Target, Jumonji domain containing 4 from Amniota: MEDTISINHNWVNGCNLANMWHFLQQELCAVQQEVSEWRDTMPDWHHHCQVIMKSCSGINFEEFYQFLKVIAERRLLLVKKIGPGELQCSEDFGLGLQHTIFDISRIAEVLASVVVNPDFQRVDTSRFLPQPEDLLQQLQEALATTEPL

Starting binder, a 68-residue minibinder: SDDDDEEVYVIVNENKELGQKMIPVLRRFKDEDGNPVEEFKAQMFGPDPEAFRREVVRRYLRRHFGIN

This is the structural model for those sequences.
């Protein structure tokens, strides 16, 4: 019967990756406020905030990027398979070219916000494959080659 | 396929003393009008999520830095 649970539930109709990103930024901000008095004295303070946020919410910024990457790469592959001018695919399979382009656009917007986020910039991304900015470029190139005038 | 593109990422933060759990789920489906919809659900169980965060912080600081 508790379908509308107290403030402890984040049910979002029509939610998307942007809502997840917003949630994680809010959680990190709350963690940072709790430990703000040690910001200048604790070695690796920003890293510890990421670990604490993961303990609270179950995911950190690196893992959010990996999540975006998985989805993004699937959509980029679909664009290759569909090819230009496949109108039947967009209607008959429910995830045709228009739907895939829309997804790529949304992922690119979120990823653009991620790569410029100051806290994400403090994450060690040296071992990421692809690099976040390279993935963003791939998404933007896909949009540029498939957008109509 | 209409409903086979669901992507699920399950995050389980099991702290038995605090009872806090988050399960983000990303789903894709079509609404009543046939429009594609993504749904993100994040649940934080427990009566006071700020108290949970404060206790997670307190335990982390004590364990790693000896701070009370």
């Amino acid at each position: 019967m508790e379908d509308t649970i107290s403030i402890n539930h984040n049910w979002v109709n029509g939610c998307n990756l942007a809502n997840m990103w917003h949630f994680l930024q809010q959680e990190l901000c709350a963690v940072q406020q709790e430990v703000s008095e040690w910001r200048d004295t604790m070695p690796d303070w920003h890293h510890h905030c990421q670990v604490i946020m993961k303990s609270c919410s179950g995911i950190n910024f690196e893992e959010f990027y990996q999540f975006l990457k998985v989805i993004a790469e699937r959509r980029l592959l679909l664009v290759k398979k569909i090819g230009p001018g496949e109108l039947q695919c967009s209607e008959d399979f429910g995830l045709g070219l228009q739907h895939t382009i829309f997804d790529i656009s949304r992922i690119a917007e979120v990823l653009a916000s991620v790569v410029v986020n100051p806290d994400f910039q403090r994450v060690d991304t040296s071992r990421f494959l692809p690099q976040p900015e390279d993935l963003l470029q791939q998404l933007q190139e896909a949009l540029a080659t498939t957008e109509p005038l | 396929s209409d409903d086979d593109d669901e992507e699920v990422y399950v995050i389980v933060n099991e702290n038995k003393e605090l009872g806090q759990k988050m399960i983000p789920v990303l789903r894709r489906f079509k609404d009543e009008d046939g429009n594609p919809v993504e749904e993100f659900k994040a649940q934080m169980f427990g009566p006071d999520p700020e108290a949970f965060r404060r206790e997670v912080v307190r335990r982390y600081l004590r364990r790693h830095f000896g701070i009370n």

The site is mostly helical. The binder's strands lie against target M20, F23 and F67, while its helix runs past E34, V35, W38, H48 and C56. All structures here are computed, and every effect on binding is judged from them, not measured. Below, edited residues belong to the binder and their contacts to the target.

## Candidate 1

Problem: K30, A42 and Q43 have no steady target contact. What do K30I, A42V and Q43E do?

Solution: Predicted affinity hardly moves, so the starting design stays. The pose shifts and V42 meets F23, but I30 and E43 only graze the target.

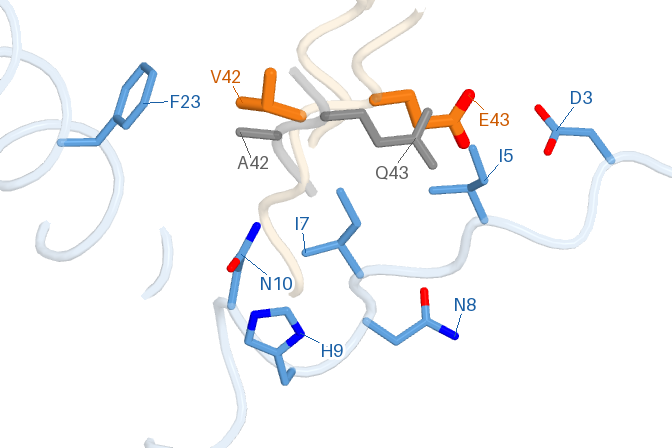
A42V and Q43E near target F23 and I5, with old side chains gray, new ones orange and target residues blue. In every panel, a dashed line is a polar contact in that particular model; the text follows the consensus of the predictions, so the two can differ.

## Candidate 2

Problem: D5E, Q43S and P47L also replace residues without lasting contacts. Does binding change?

Solution: The predicted effect is neutral, and the edits are dropped. Although the pose shifts, none of the new residues engages the target.

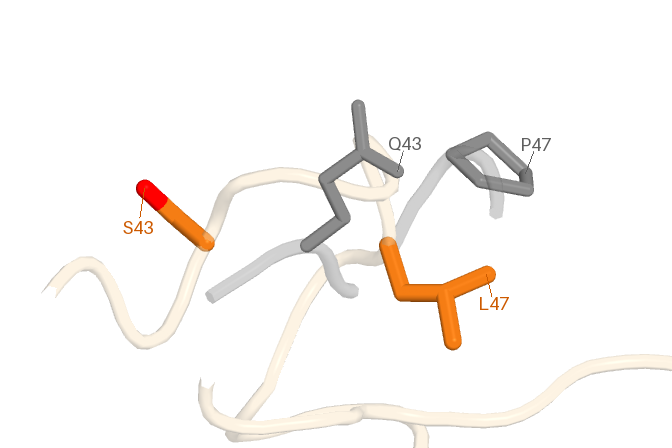
Q43S and P47L, with the old binder laid onto the new pose and no target residue close enough to draw.

## Candidate 3

Problem: P24 touches M20, M44 touches F23, and F65 lies against M42 and H48. How do P24M, M44T and F65L fare?

Solution: This is a far better predicted binder and becomes the best design so far. In a shifted pose, M24 reaches F23, L24 and S57, T44 skims I5, I7 and N8, and L65 keeps the old contacts. Binder Y9, N13 and E38 gain contacts too. Flexible methionine may fill the nonpolar patch better than proline, which also disrupts strands, but no edit is tested alone.

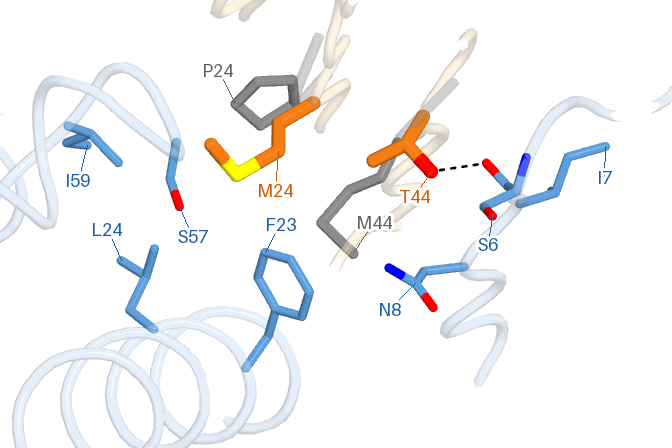
P24M and M44T near target F23, L24, S57 and I7.

## Candidate 4

Problem: I11 contacts G58 and I59, A42 contacts F23, and T44 skims I5, I7 and N8. What follows from I11F, A42V and T44S?

Solution: The candidate ranks about level and is set aside. F11 touches M20, I59 and F67, V42 adds a backbone hydrogen bond to S6, and S44 stays peripheral. The added contacts bring no evident gain.

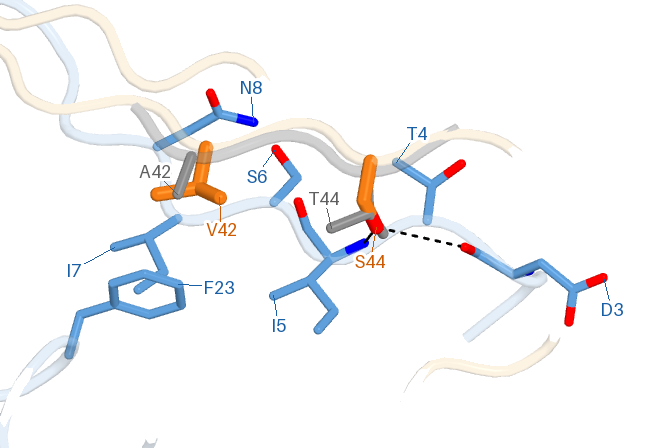
A42V and T44S near target F23, S6 and I5.

## Candidate 5

Problem: P36 rests on H99, E38 hydrogen-bonds to N16 and L17 and forms a salt bridge with R106, and D48 is free. What about P36W, E38L and D48T?

Solution: Predicted affinity holds steady, so nothing is kept. W36 hydrogen-bonds to H99, L38 gives up the salt bridge but bonds to C15 and N16 through its backbone, and T48 brushes I7 and H9. Gains and losses may cancel.

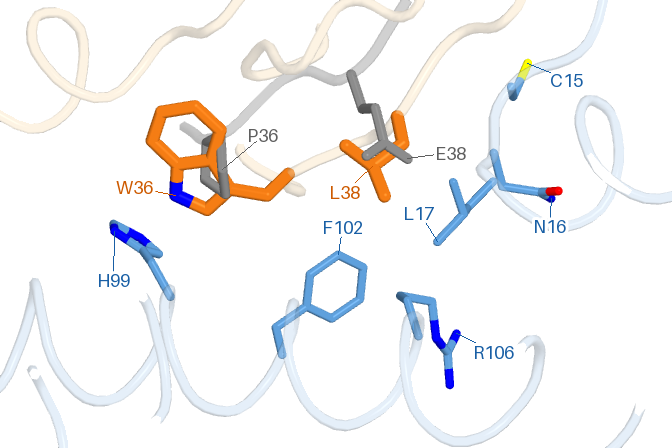
E38L and P36W near target N16, H99 and R106.

## Candidate 6

Problem: R28 pairs with D103 but sits near the like charges of R75 and R106. V37 is free, and A42 touches F23. Do R28F, V37A and A42V help or hurt?

Solution: Predicted affinity increases, making this the best design so far. F28 packs against I71, V42 stays on F23, and A37 is free. Binder K30 and G34 now reach H99, and P36 reaches F102. Since A42V appeared earlier without benefit, relieving repulsion at position 28 is a plausible but unproven cause.

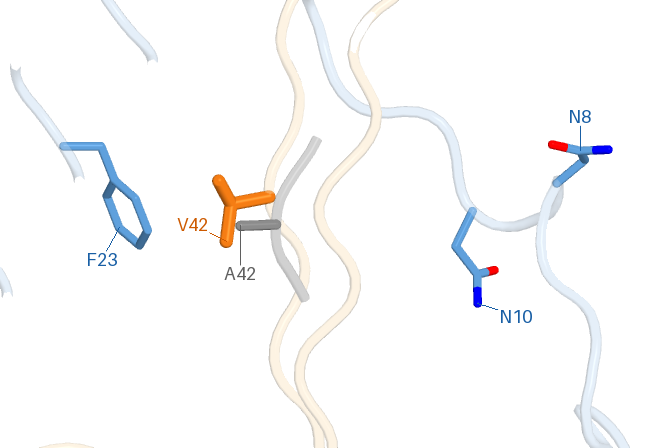
A42V beside target F23, N8 and N10.

## Candidate 7

Problem: E7 forms salt bridges with R74 and R75, M24 contacts F23, L24 and S57, and F40 lies on N16, N19, M20 and F23. What comes of E7K, M24Q and F40Y?

Solution: The candidate ranks worse and is dropped. K7 places a positive charge beside R74, and polar Q24 bonds to the S57 backbone but loses L24. Either could be costly, whereas Y40 keeps the same neighbours.

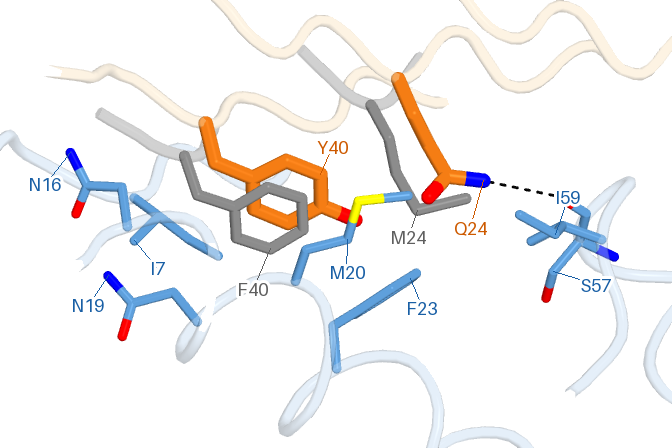
F40Y and M24Q near target M20, F23 and S57.

## Candidate 8

Problem: Y9 lies on F67 and I71, Q20 grazes C56, and F45 is free. How much do Y9F, Q20E and F45T matter?

Solution: Predicted affinity decreases sharply, and the edits are discarded. F9 keeps its neighbours and adds R74, against which binder E7 no longer packs. E20 is free, and T45 hardly reaches the target. These small changes do not explain the drop.

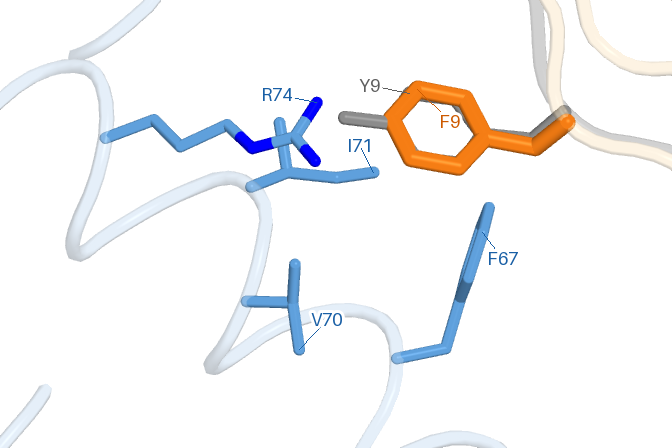
Y9F near target F67, I71 and R74.

## Candidate 9

Problem: I11 touches I59, K30 touches H99, and L61 sits against V35 and W38. What happens with I11L, K30L and L61D?

Solution: This is a far poorer predicted binder and is not kept. No reliable pose emerges, so its contacts are unknown. Aspartate facing nonpolar V35 and W38 is the likeliest suspect, because burying a charge is costly.

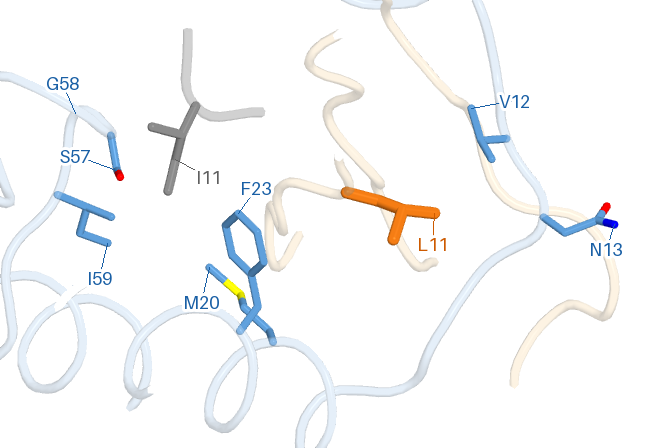
I11L laid onto the earlier design's pose, near target M20, F23 and I59.

## Candidate 10

Problem: M24 contacts F23, L24 and S57, E39 brushes W11 and V12, and F45 is free. How do M24F, E39R and F45Y compare?

Solution: The predicted effect is strongly negative, so they are dropped. F24 trades L24 for I59, R39 meets W11, and Y45 is free. Binder I11 loses I59, and binder N13 loses its hydrogen bonds to the S55 and C56 backbone. The rigid ring may crowd them out.

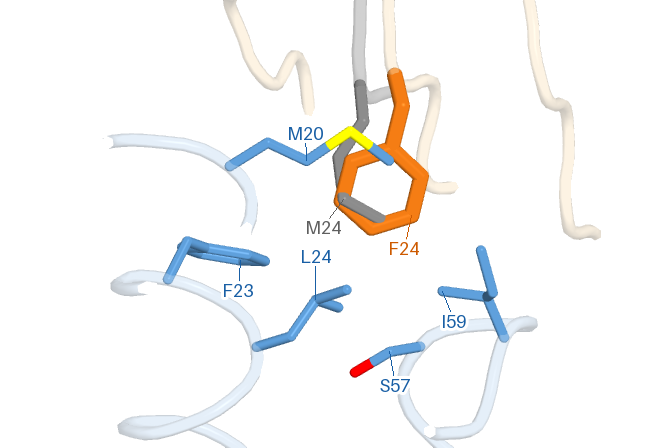
M24F among target F23, L24, S57 and I59.

## Candidate 11

Problem: V10 is free, F28 touches I71, and V57 touches E34. What do V10M, F28E and V57Y bring?

Solution: They are expected to hurt badly and are left behind. M10 is free, E28 forms a salt bridge with R75, and Y57 bonds to the E34 backbone and touches V35. The H99 and F102 contacts that arrived with F28 disappear, suggesting that nonpolar packing there is worth more than a charge pair.

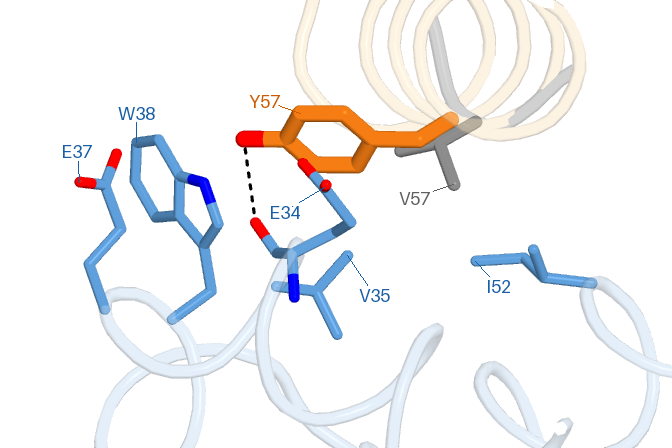
V57Y near target E34, V35 and W38.

## Candidate 12

Problem: N13 bonds to the S55 and C56 backbone and lies against S57 and G58. V25 is free, and E39 brushes W11 and V12. Where do N13Q, V25F and E39Y lead?

Solution: The candidate ranks far worse and is rejected. The pose shifts, no new residue holds the target, and binder E7 loses its R75 salt bridge. Glutamine may be too long for the bonds asparagine makes.

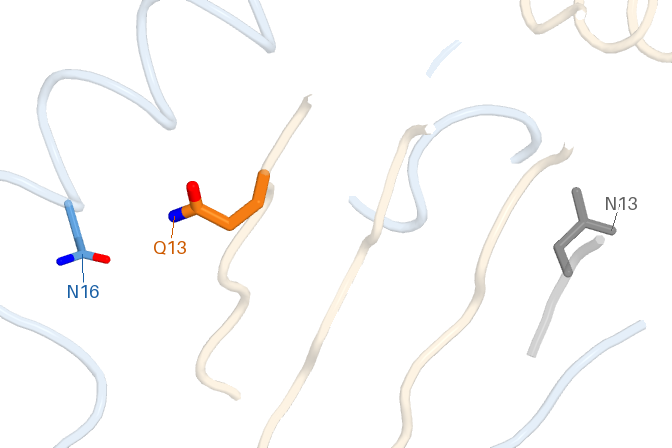
N13Q near target N16, with the old binder laid onto the new pose.

## Candidate 13

Problem: Q20 grazes C56, while K41 and Q43 are free. Do Q20H, K41T and Q43E make a difference?

Solution: Predicted affinity is essentially unchanged, and the best design so far stands. Binder Y9 gains a hydrogen bond to R74, but the edited residues stay peripheral, which probably explains the tolerance.

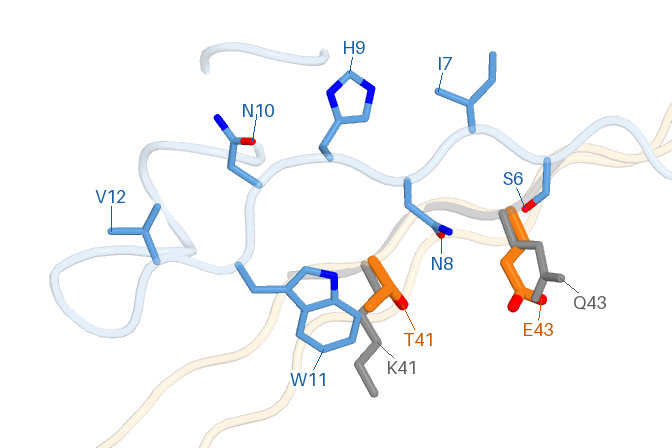
Q43E and K41T near target S6, I7 and H9.

## Candidate 14

Problem: V12 is free, E38 contacts N16 and L17 near the like charge of D103, and R54 forms a salt bridge with E34. What is the effect of V12I, E38Q and R54I?

Solution: The ranking is about the same, so none carries forward. I12 is free, Q38 bonds to N16 and L17 without the repulsion, and I54 still touches E34. Neither original charge seems essential.

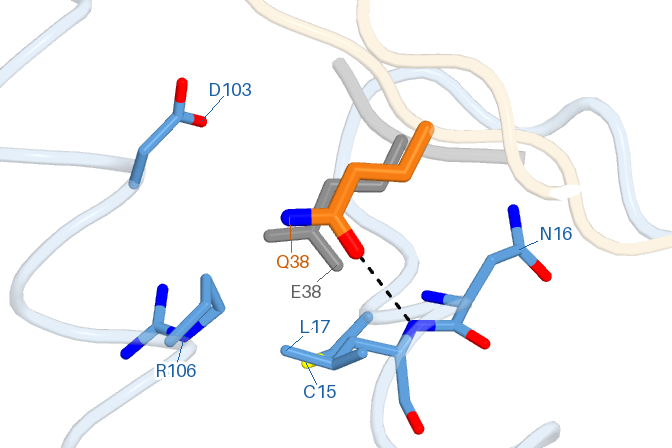
E38Q near target N16, L17 and D103.

## Candidate 15

Problem: M24 contacts F23, L24 and S57, K41 is free, and R54 pairs with E34. How do M24H, K41W and R54N turn out?

Solution: Predicted affinity decreases, and the edits are dropped. In a shifted pose, H24 bonds to the S57 backbone but leaves F23 and L24, and binder E7 loses both salt bridges. W41 and N54 barely reach the target. Lost nonpolar packing at position 24 may contribute.

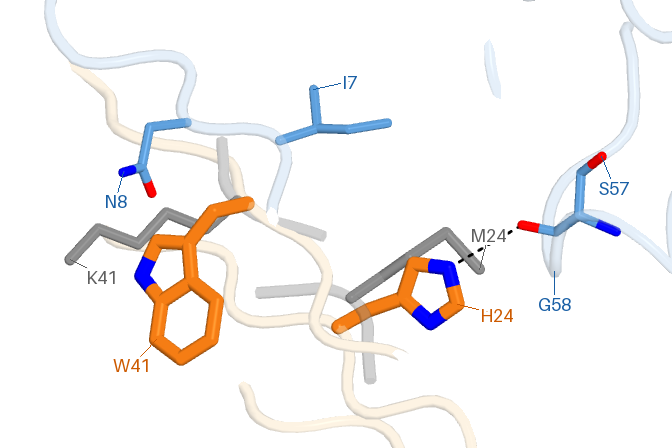
M24H and K41W near target S57, G58 and I7, with the old binder laid onto the new pose.

## Candidate 16

Problem: V10 is free, Y60 hydrogen-bonds to H48 and packs against V51 and I52, and I67 touches W38. What results from V10N, Y60L and I67W?

Solution: The result is a poorer predicted binder and is not kept. L60 retains only I52, N10 and W67 are free, and binder L61 loses V35. The helix probably sits less snugly.

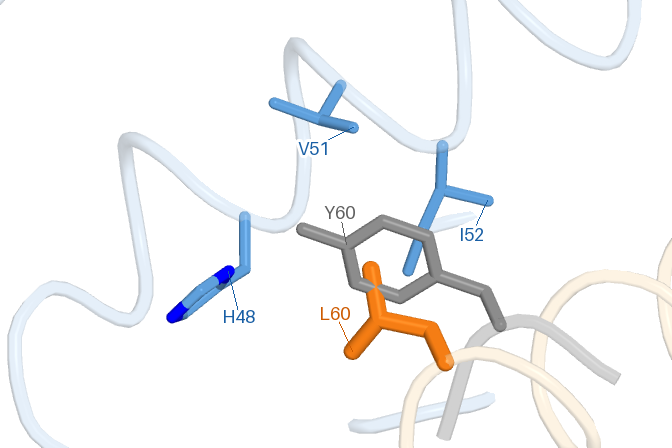
Y60L near target H48, V51 and I52.

## What the predictions favor

Candidate 6 is the best overall, a far better predicted binder than the start, with a confidently modelled interface. It carries P24M, R28F, V37A, A42V, M44T and F65L.

Final sequence: SDDDDEEVYVIVNENKELGQKMIMVLRFFKDEDGNPAEEFKVQTFGPDPEAFRREVVRRYLRRHLGIN

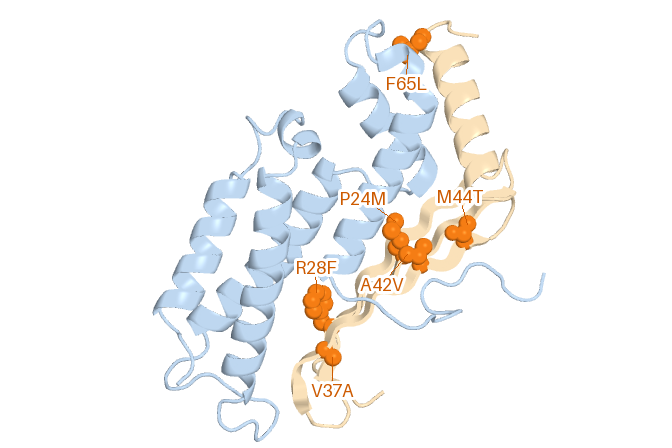
The final complex, with the target pale blue, the binder pale orange and side chains that differ from the start as orange spheres.

Because edits come in groups, each preference is an inference. On the binder's strands, the predictions favor flexible, nonpolar M24 against target F23 and L24, aromatic F28 against I71, short, polar N13 at the S55 and C56 backbone, and acidic E7 beside R74 and R75. On its helix, they favor Y60 at target H48 and nonpolar L61 against V35 and W38. Binder positions 38, 41 and 43 appear tolerant.

The predictions argue against positive charge facing target R74 and R75, charge at binder position 28 or 61, and polar or ring-bearing side chains at 24. A new hydrogen bond or salt bridge does not appear to repay the loss of good packing.